The starting design was a 64-residue minibinder, made of a short strand and three helices, modelled against a hypoxanthine phosphoribosyltransferase from Bacillota.

Target sequence: MIMQHRGEVLFDRNEIQAMVKKLGAVLTEEYRDKNLMVISLLKGAFVFTADLIREIKLPLVVEFMITSSYVDKSTKSTGFVNILQDVNRDITSFDILIVDDIIDSGYTMKHVYDVLSSRGPRSIKTCTLLDKPIRRQTPFECDYIGTSVDDHFIVGYGLNLGDYYRNEDHIFIYKE

Starting binder sequence: QRGMKEVDADDQRSFNDFADFFFRKAEEGKATEEQFEILMELYKLYGPEEYYEEFKEEALEAMQ

Backbone model:
């Protein structure tokens, strides 16, 4: 596996910081009189979440979830999603913000949204840094997005190829 | 499950995105040996083992 980044830089460090700062400002106003709990979807969202919550200028709780999907012979998503690590506390007093790095098919976000919503939080909204709507397989729409991207294979800033690239400080289109 | 492998959701997404990239390049006659090797390493990590050889044959045929 090649560990050096390859291809065209899509968003450099400064562009990412600007998007995160803008999202943080919006969320600060949206949650000012609410009881915010951020639920971050590991592993990919960990970098974005760490930066985002420091731009949300409010007291907040941070929780994490890990989900799985299924790969068949064709490599495509089957649409089935499981929760491998769940939130282990009562969320009914919280205004929930689900945070992920990217939404594309929408299966993971829809499933997590539905499961958490069924638990009766005060409110529930979703946030991603990136939206790849060309890949959407559900009518789900994310409430807050940094920006939309075209159908490129992108990595970095939490986004992976195999075991690698999550720690890059920029997002790039994988070569060619 | 029958003919499926459970993986983290972000790993499924990145694997499928690379596979789509590879087959698109292969359709254009531009897939490289390096890209093929990466694809097969990812299949070893994330794909159902029972289909490894069948998938490998499909990838090689797409490169022709």
């Amino acid at each position: 596996m090649i560990m050096q980044h390859r291809g065209e830089v899509l968003f450099d460090r400064n562009e990412i910081q600007a998007m995160v700062k803008k999202l943080g400002a919006v969320l600060t106003e949206e949650y000012r009189d609410k009881n915010l709990m951020v639920i971050s979807l590991l592993k990919g969202a960990f970098v974005f979440t760490a930066d985002l919550i420091r731009e949300i200028k409010l007291p907040l709780v941070v929780e994490f979830m890990i989900t799985s999907s299924y790969v068949d012979k064709s490599t495509k998503s089957t649409g089935f999603v499981n929760i491998l690590q769940d939130v282990n506390r009562d969320i009914t007093s919280f205004d929930i913000l689900i945070v992920d790095d990217i939404i594309d098919s929408g299966y993971t976000m829809k499933h997590v949204y539905d499961v958490l919503s069924s638990r009766g939080p005060r409110s529930i909204k979703t946030c991603t840094l990136l939206d790849k709507p060309i890949r959407r397989q559900t009518p789900f729409e994310c409430d807050y997005i940094g920006t939309s991207v075209d159908d490129h294979f992108i990595v970095g800033y939490g986004l992976n190829l195999g075991d690698y690239y999550r720690n890059e400080d920029h997002i790039f289109i994988y070569k060619e | 499950q029958r003919g499926m492998k459970e993986v983290d959701a972000d790993d499924q997404r990145s694997f499928n995105d690379f596979a789509d990239f590879f087959f698109r390049k292969a359709e254009e006659g531009k897939a490289t040996e390096e890209q093929f090797e990466i694809l097969m390493e990812l299949y070893k990590l994330y794909g159902p083992e029972e289909y490894y050889e069948e998938f490998k044959e499909e990838a090689l045929e797409a490169m022709q």

The binder's strand paired with the target backbone at Ser69 and Val71. Its first helix carried much of the interface: Asp8, Asp10 and Asp11, around the start of the helix, met target Lys43 and Arg166, while Phe15 lay against target Val71 and Thr75, and Phe18 against target Phe153, Leu161 and Tyr174. The other helices added contacts around target Lys73 and Gly162.

All structures and binding outcomes described here were predicted by computer, and none was measured. Each variant was built from and compared with the reference, the best design up to that point. Substitutions always denote binder positions.

Y46F+E54D left predicted binding essentially unchanged. Phe46 still rested on target Gly162 but lacked the hydroxyl that had bonded to its backbone, and the shorter Asp54 gave up the salt bridge to target Lys73. Neither polar interaction appeared essential, and the starting design remained the reference.

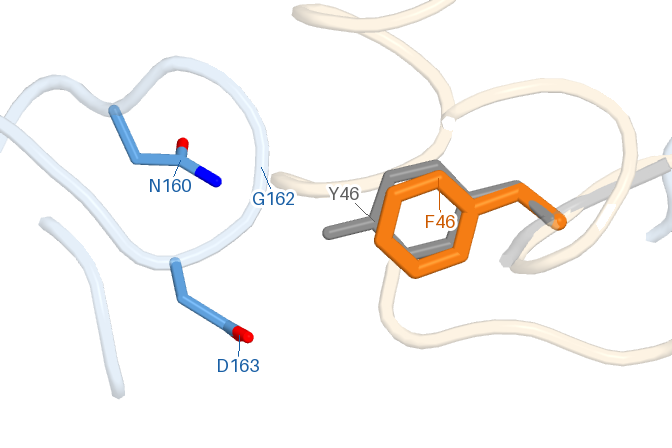
Y46F near target Asn160, Gly162 and Asp163; in all close-ups, the old side chain is gray, the new one orange and target residues blue. These views use one predicted model apiece and draw its polar contacts as dashes; some don't hold up in repeat predictions, and the text doesn't count them.

With A9S+Y51D, predicted binding was stronger. At the start of the first helix, Ser9 kept the backbone pairing with target Thr67 and added hydrogen bonds to Thr67 and the Ser68 backbone. In the third helix, Asp51 largely withdrew from target Lys73, which Tyr51 had touched. A small hydroxyl beside a polar strand plausibly explained the gain, although the substitutions were not tested apart. This variant became the reference.

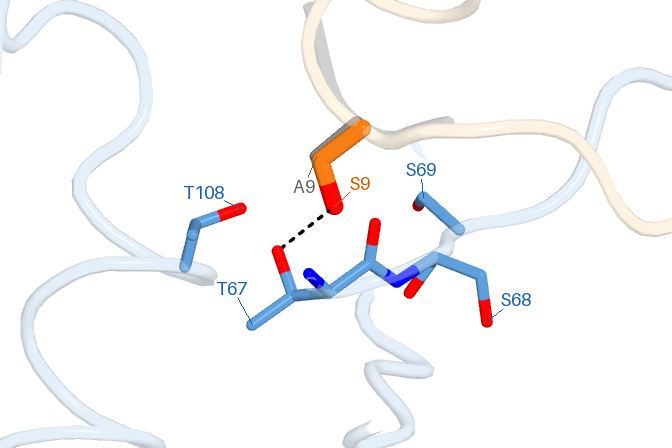
A9S beside target Thr67, Ser68, Ser69 and Thr108.

Y46L+P48M reduced predicted binding. Leu46 contacted target Thr75 instead of Gly162, and Met48 reached target Lys73 from a loop where proline had made little contact. Binder Asp11 also lost its bonds to target Asn160 and Arg166. Since phenylalanine had been tolerated at position 46, an aromatic ring may matter there, though removing the proline could also have loosened the loop.

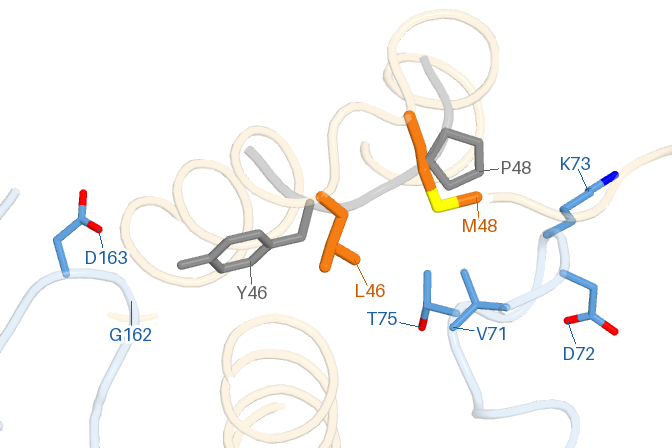
Y46L+P48M with target Val71, Asp72, Lys73, Thr75 and Gly162.

Predicted affinity decreased sharply with F15A+N16D. Ala15 was too small to cover target Val71 and Thr75 as the phenyl ring had. Asp16 gained a hydrogen bond to target Thr75 and salt bridges to Lys76 and Arg135, but these did not rescue the variant. Lost hydrophobic burial and the cost of desolvating a new charge were both possible causes.

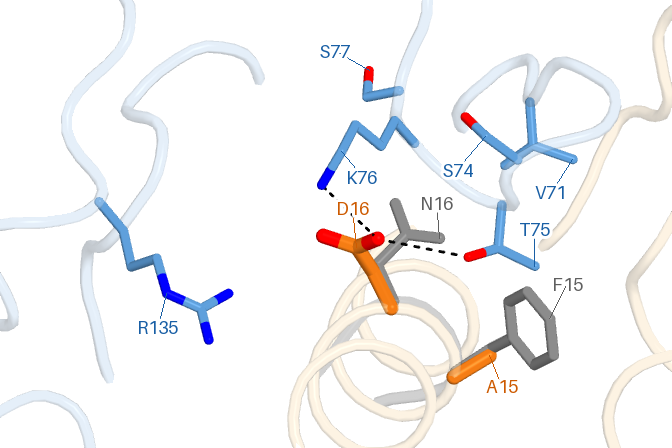
F15A+N16D with target Val71, Thr75, Lys76 and Arg135.

K5R+F23Y was predicted to be neutral, and the reference was kept. Strand position 5 bonded to target Val71 through its backbone, which arginine did as readily as lysine. Phe23 had only grazed target Thr75, and Tyr23 made no lasting contact.

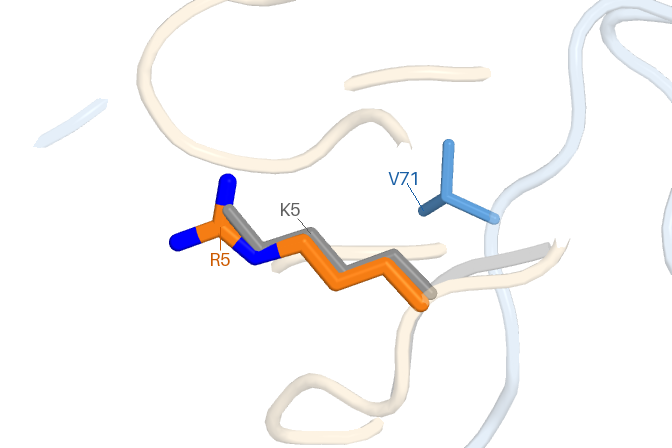
K5R opposite target Val71.

R13K+E41I likewise made little difference to predicted binding. Lys13 preserved the first helix's contacts with target Ile102 and Asp104 and formed a salt bridge with Asp101, while Ile41 in the second helix only brushed target Met1. Either long, basic side chain seemed to suit the acidic surroundings of position 13.

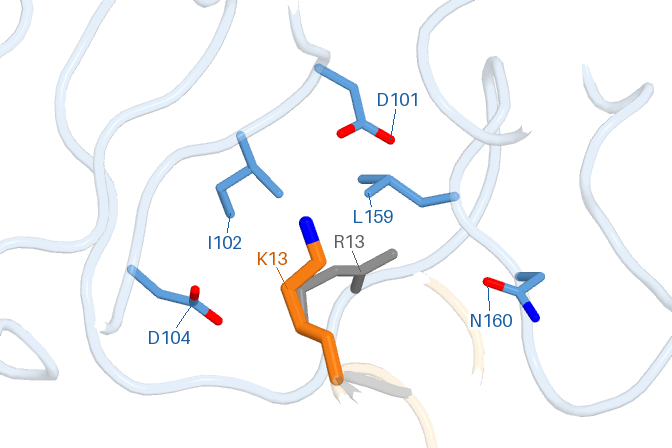
R13K among target Asp101, Ile102 and Asp104.

For F21Q+F23Y, predicted binding was about the same. Phe21, late in the first helix, had leaned on target Lys175 in the reference, whereas Gln21 made only glancing contact with target Phe153 and Tyr174. Position 23 stayed marginal, suggesting that this end of the helix depended little on either phenylalanine.

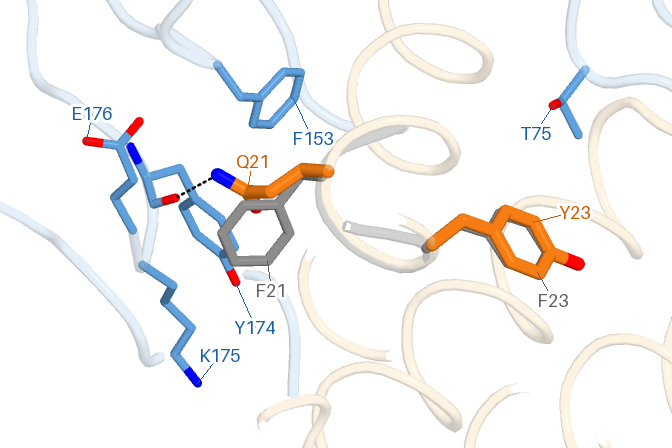
F21Q+F23Y near target Thr75, Phe153, Tyr174 and Lys175.

Q12L+D51M was predicted to be deleterious. Leu12 retained target Val71 but exchanged Ser69 for Ser77, and Met51 restored contact with target Lys73. Nearby, binder Asn16 lost its hold on target Thr75 and Lys76. A branched hydrocarbon may have fitted this hydroxyl-rich surface less well than glutamine, but removing the negative charge at position 51 could also have contributed.

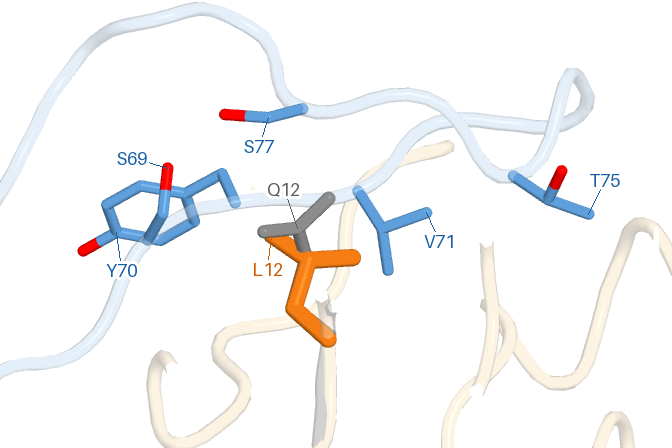
Q12L with target Ser69, Val71, Thr75 and Ser77.

V7Q+N16W made predicted binding much weaker. Gln7 maintained the backbone pairing with target Ser69, but Trp16 lay on target Val71 instead of Thr75 and Lys76. Binder Gln12 lost contact with Val71, as did the backbone of binder Lys5. The bulky indole may therefore have crowded its neighbours and pried open the strand pairing.

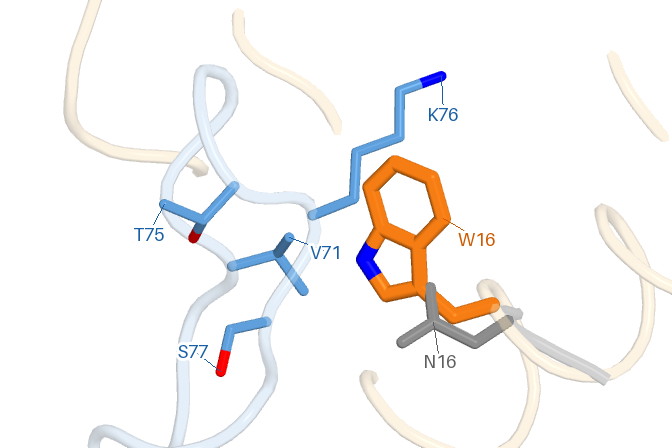
N16W with target Val71, Thr75, Lys76 and Ser77.

Predicted binding was reduced by R13M+D17E. Met13 still touched target Ile102 and Asp104 but offered no positive charge to this acidic patch. The longer Glu17 kept the salt bridge to target Lys132 and lost the one to Arg135. Because lysine had been accepted at position 13, charge removal was a reasonable suspect, although it was not isolated.

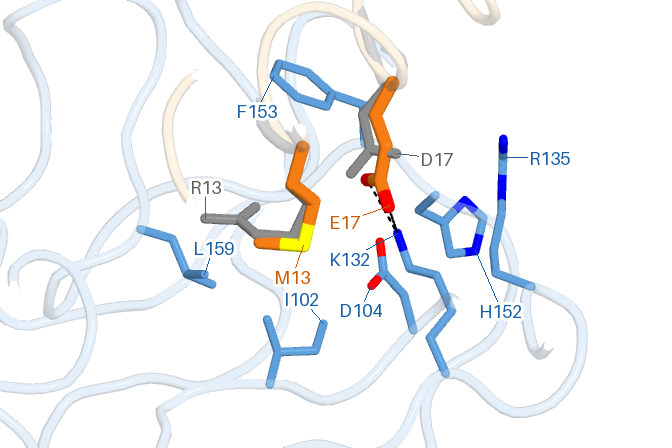
R13M+D17E with target Ile102, Asp104, Lys132, Arg135 and Phe153.

S9E+D51F also weakened predicted binding. Glu9 kept the backbone pairing but traded serine's other bonds to target Thr67 and Ser68 for bonds to Ser69 and Thr108. Phe51 settled against target Lys73. The outcome was consistent with a preference for a small residue at position 9, and again a hydrophobic contact from position 51 brought no net benefit.

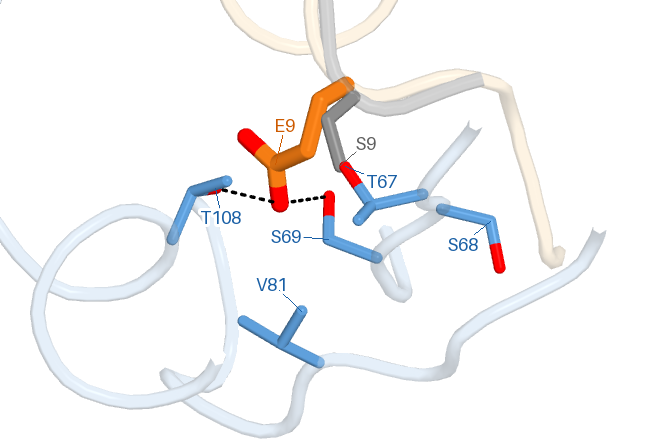
S9E with target Thr67, Ser68, Ser69 and Thr108.

T32A+E34Q had no appreciable effect on predicted affinity. Loop position 32 stayed clear of the target. In the second helix, Gln34 picked up contact with target Met1 and a hydrogen bond to Gln4, but these additions at the target's N-terminus apparently counted for little.

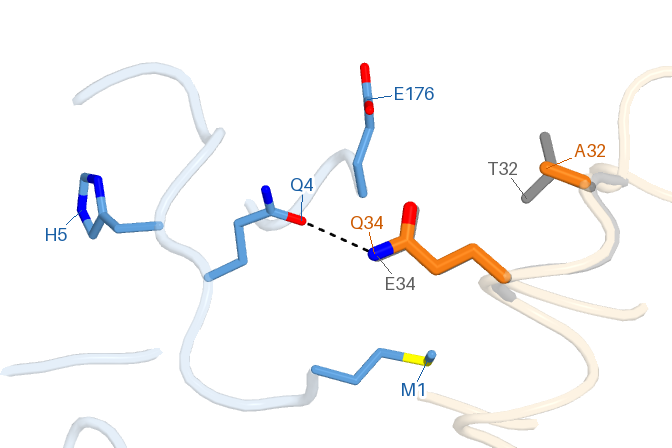
T32A+E34Q, shown with target Met1, Gln4, His5 and Glu176.

Predicted affinity decreased with M4F+F18L. Just before the strand, Phe4 shifted from target Tyr70 to Asp72 and Thr78. Leu18 retained target Phe153 but no longer reached Leu161 or Tyr174. A broad aromatic ring probably filled that hydrophobic patch better, although the rearrangement at position 4 may have shared the cost.

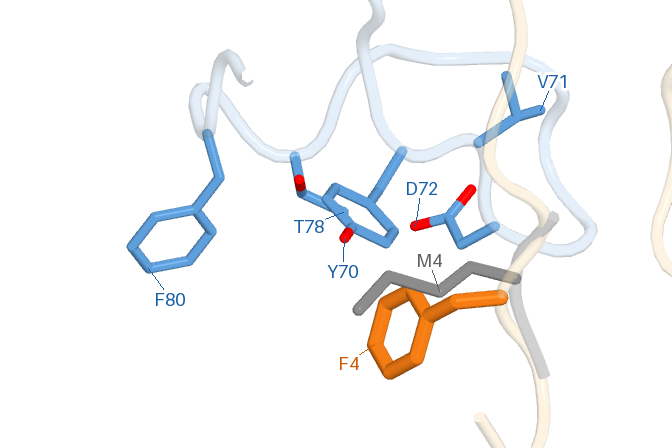
M4F near target Tyr70, Asp72 and Thr78.

E6D+E54M was expected to hurt binding substantially. On the strand, Glu6 had bonded to target Ser68 and Asn82 and lain against Tyr70, while Asp6 held none of these contacts. Binder Ser9 also lost hydrogen bonds to the target backbone. Met54 touched target Lys73 without a salt bridge, a loss tolerated earlier. Aspartate, which favors strands poorly, was thus the likelier cause.

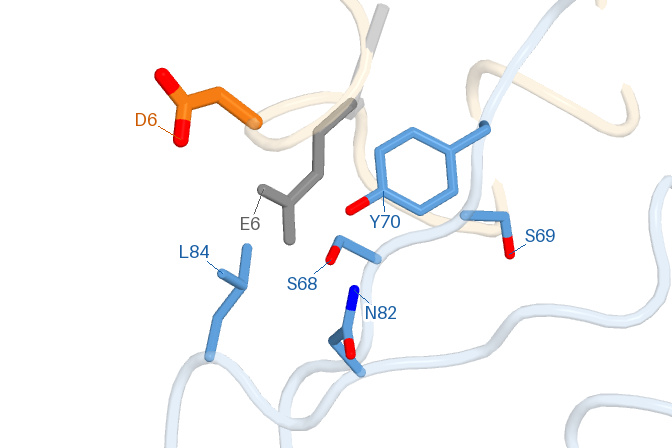
E6D opposite target Ser68, Tyr70 and Asn82.

E6S+S14Q improved predicted binding. Ser6 gave up target Asn82 but kept the Ser68 hydrogen bond and Tyr70 contact. In the first helix, Ser14 had reached only target Asn160; Gln14 extended to Phe153 and Leu159 and bonded to the backbones of both Ile154 and Asn160. A longer side chain ending in an amide seemed well matched to this loop, though its contribution was not separated from that of Ser6. The variant became the new reference.

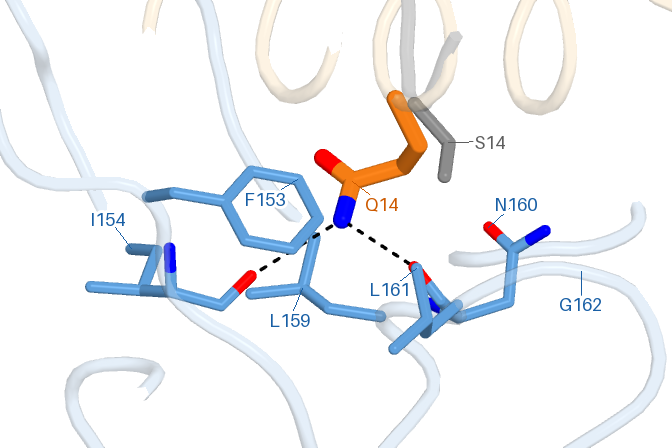
S14Q with target Phe153, Ile154, Leu159 and Asn160.

With E41Q+Y43H, predicted binding was weaker. Gln41 drew closer to target Met1, but His43 lost the tyrosine's contact with target Lys73, and binder Phe55 disengaged from that lysine too. The larger ring may have helped seat the second and third helices, although the Tyr43 contact had also disappeared in neutral variants and could not alone explain the result.

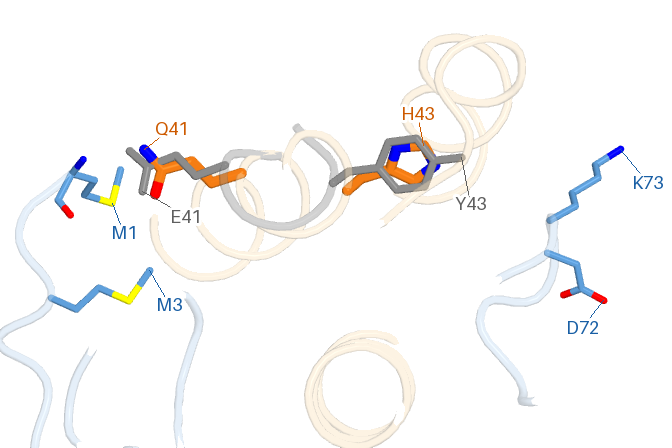
E41Q+Y43H near target Met1, Met3, Asp72 and Lys73.

S9W+E54D was predicted to be deleterious. Trp9 spread across target Ser69, Ser77, Tyr107 and Thr108 but kept only the backbone pairing among serine's hydrogen bonds. Asp54 again fell short of target Lys73. As E54D had appeared in a neutral variant, tryptophan was probably responsible, its wider contact failing to replace a close polar fit.

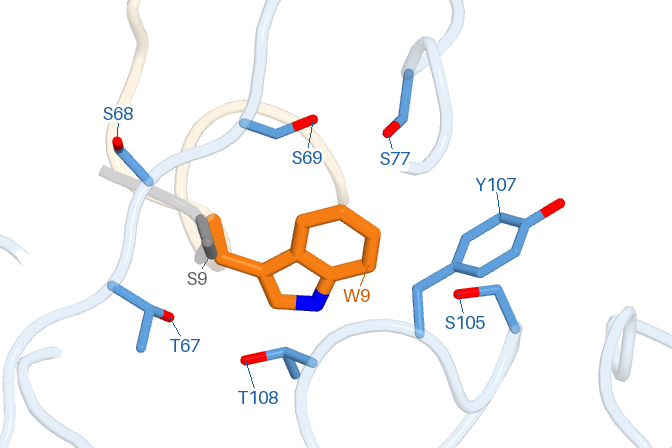
S9W with target Thr67, Ser69, Ser77, Tyr107 and Thr108.

Q14S+N16D caused a large decrease in predicted affinity. Returning to Ser14 removed the contacts with target Phe153, Ile154 and Leu159. Asp16 touched target Thr75 and Lys76 just as asparagine had, this time without salt bridges. Every variant replacing Asn16 had fared much worse, suggesting a sensitive position, but each carried another substitution, and the contacts here did not show why aspartate would be costly.

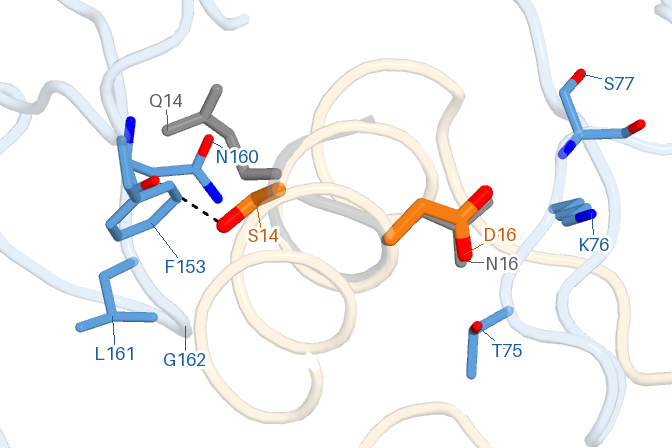
Q14S+N16D with target Thr75, Lys76, Phe153 and Asn160.

Predicted binding was effectively unchanged by S6T+D17S, which was not carried forward. Thr6 stayed on target Tyr70 without bonding to Ser68, so that bond appeared dispensable. Ser17 replaced the salt bridges to target Lys132 and Arg135 with a hydrogen bond to Lys132. It also removed a negative charge near target Asp104, which may have offset the loss.

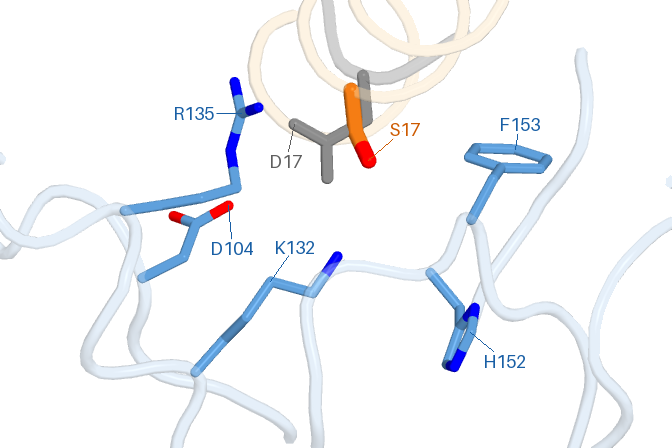
D17S with target Asp104, Lys132, Arg135 and Phe153.

The best design overall was E6S+A9S+S14Q+Y51D, with stronger predicted binding than the starting design and a confidently modelled interface.

Final binder sequence: QRGMKSVDSDDQRQFNDFADFFFRKAEEGKATEEQFEILMELYKLYGPEEDYEEFKEEALEAMQ

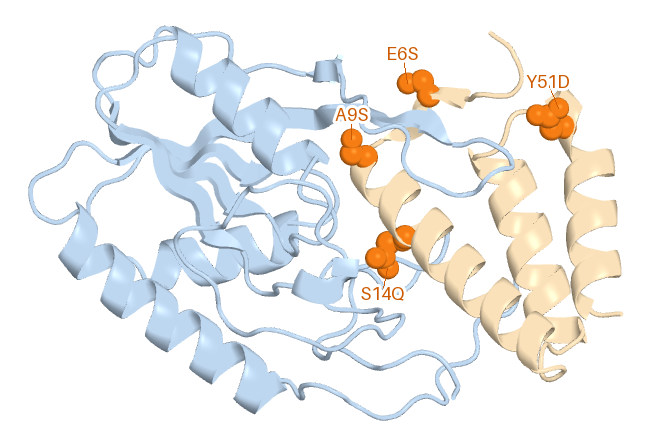
The final complex, with the target pale blue, the binder pale orange and side chains that differ from the start as orange spheres.

Taken together, the predictions favored a binder whose strand paired with target Ser69 and Val71 and whose first helix supplied closely fitted side chains. The preferred choices were a small hydroxyl at binder position 9 beside target Thr67 and Ser68, glutamine at 14 against the target loop around Asn160, neutral amides at 12 and 16, and a basic residue at 13 near target Asp101 and Asp104. Aromatic rings were favored at binder position 15 over target Val71 and Thr75, at 18 against Phe153, Leu161 and Tyr174, and at 46 on Gly162, along with tyrosine at 43. Binder Asp8, Asp10 and Asp11 complemented target Lys43 and Arg166 but were never varied.

The predictions disfavored aspartate at binder position 6, where serine or threonine was accepted, as well as large residues at 9, aspartate or tryptophan at 16, and smaller side chains at 15 or 18. Variants exchanging Asp51 for a hydrophobic residue also fared worse, whereas the salt bridges from positions 17 and 54 and extra contacts with the target's N-terminus appeared optional. Because all substitutions were made in pairs, these preferences remained inferences about individual positions.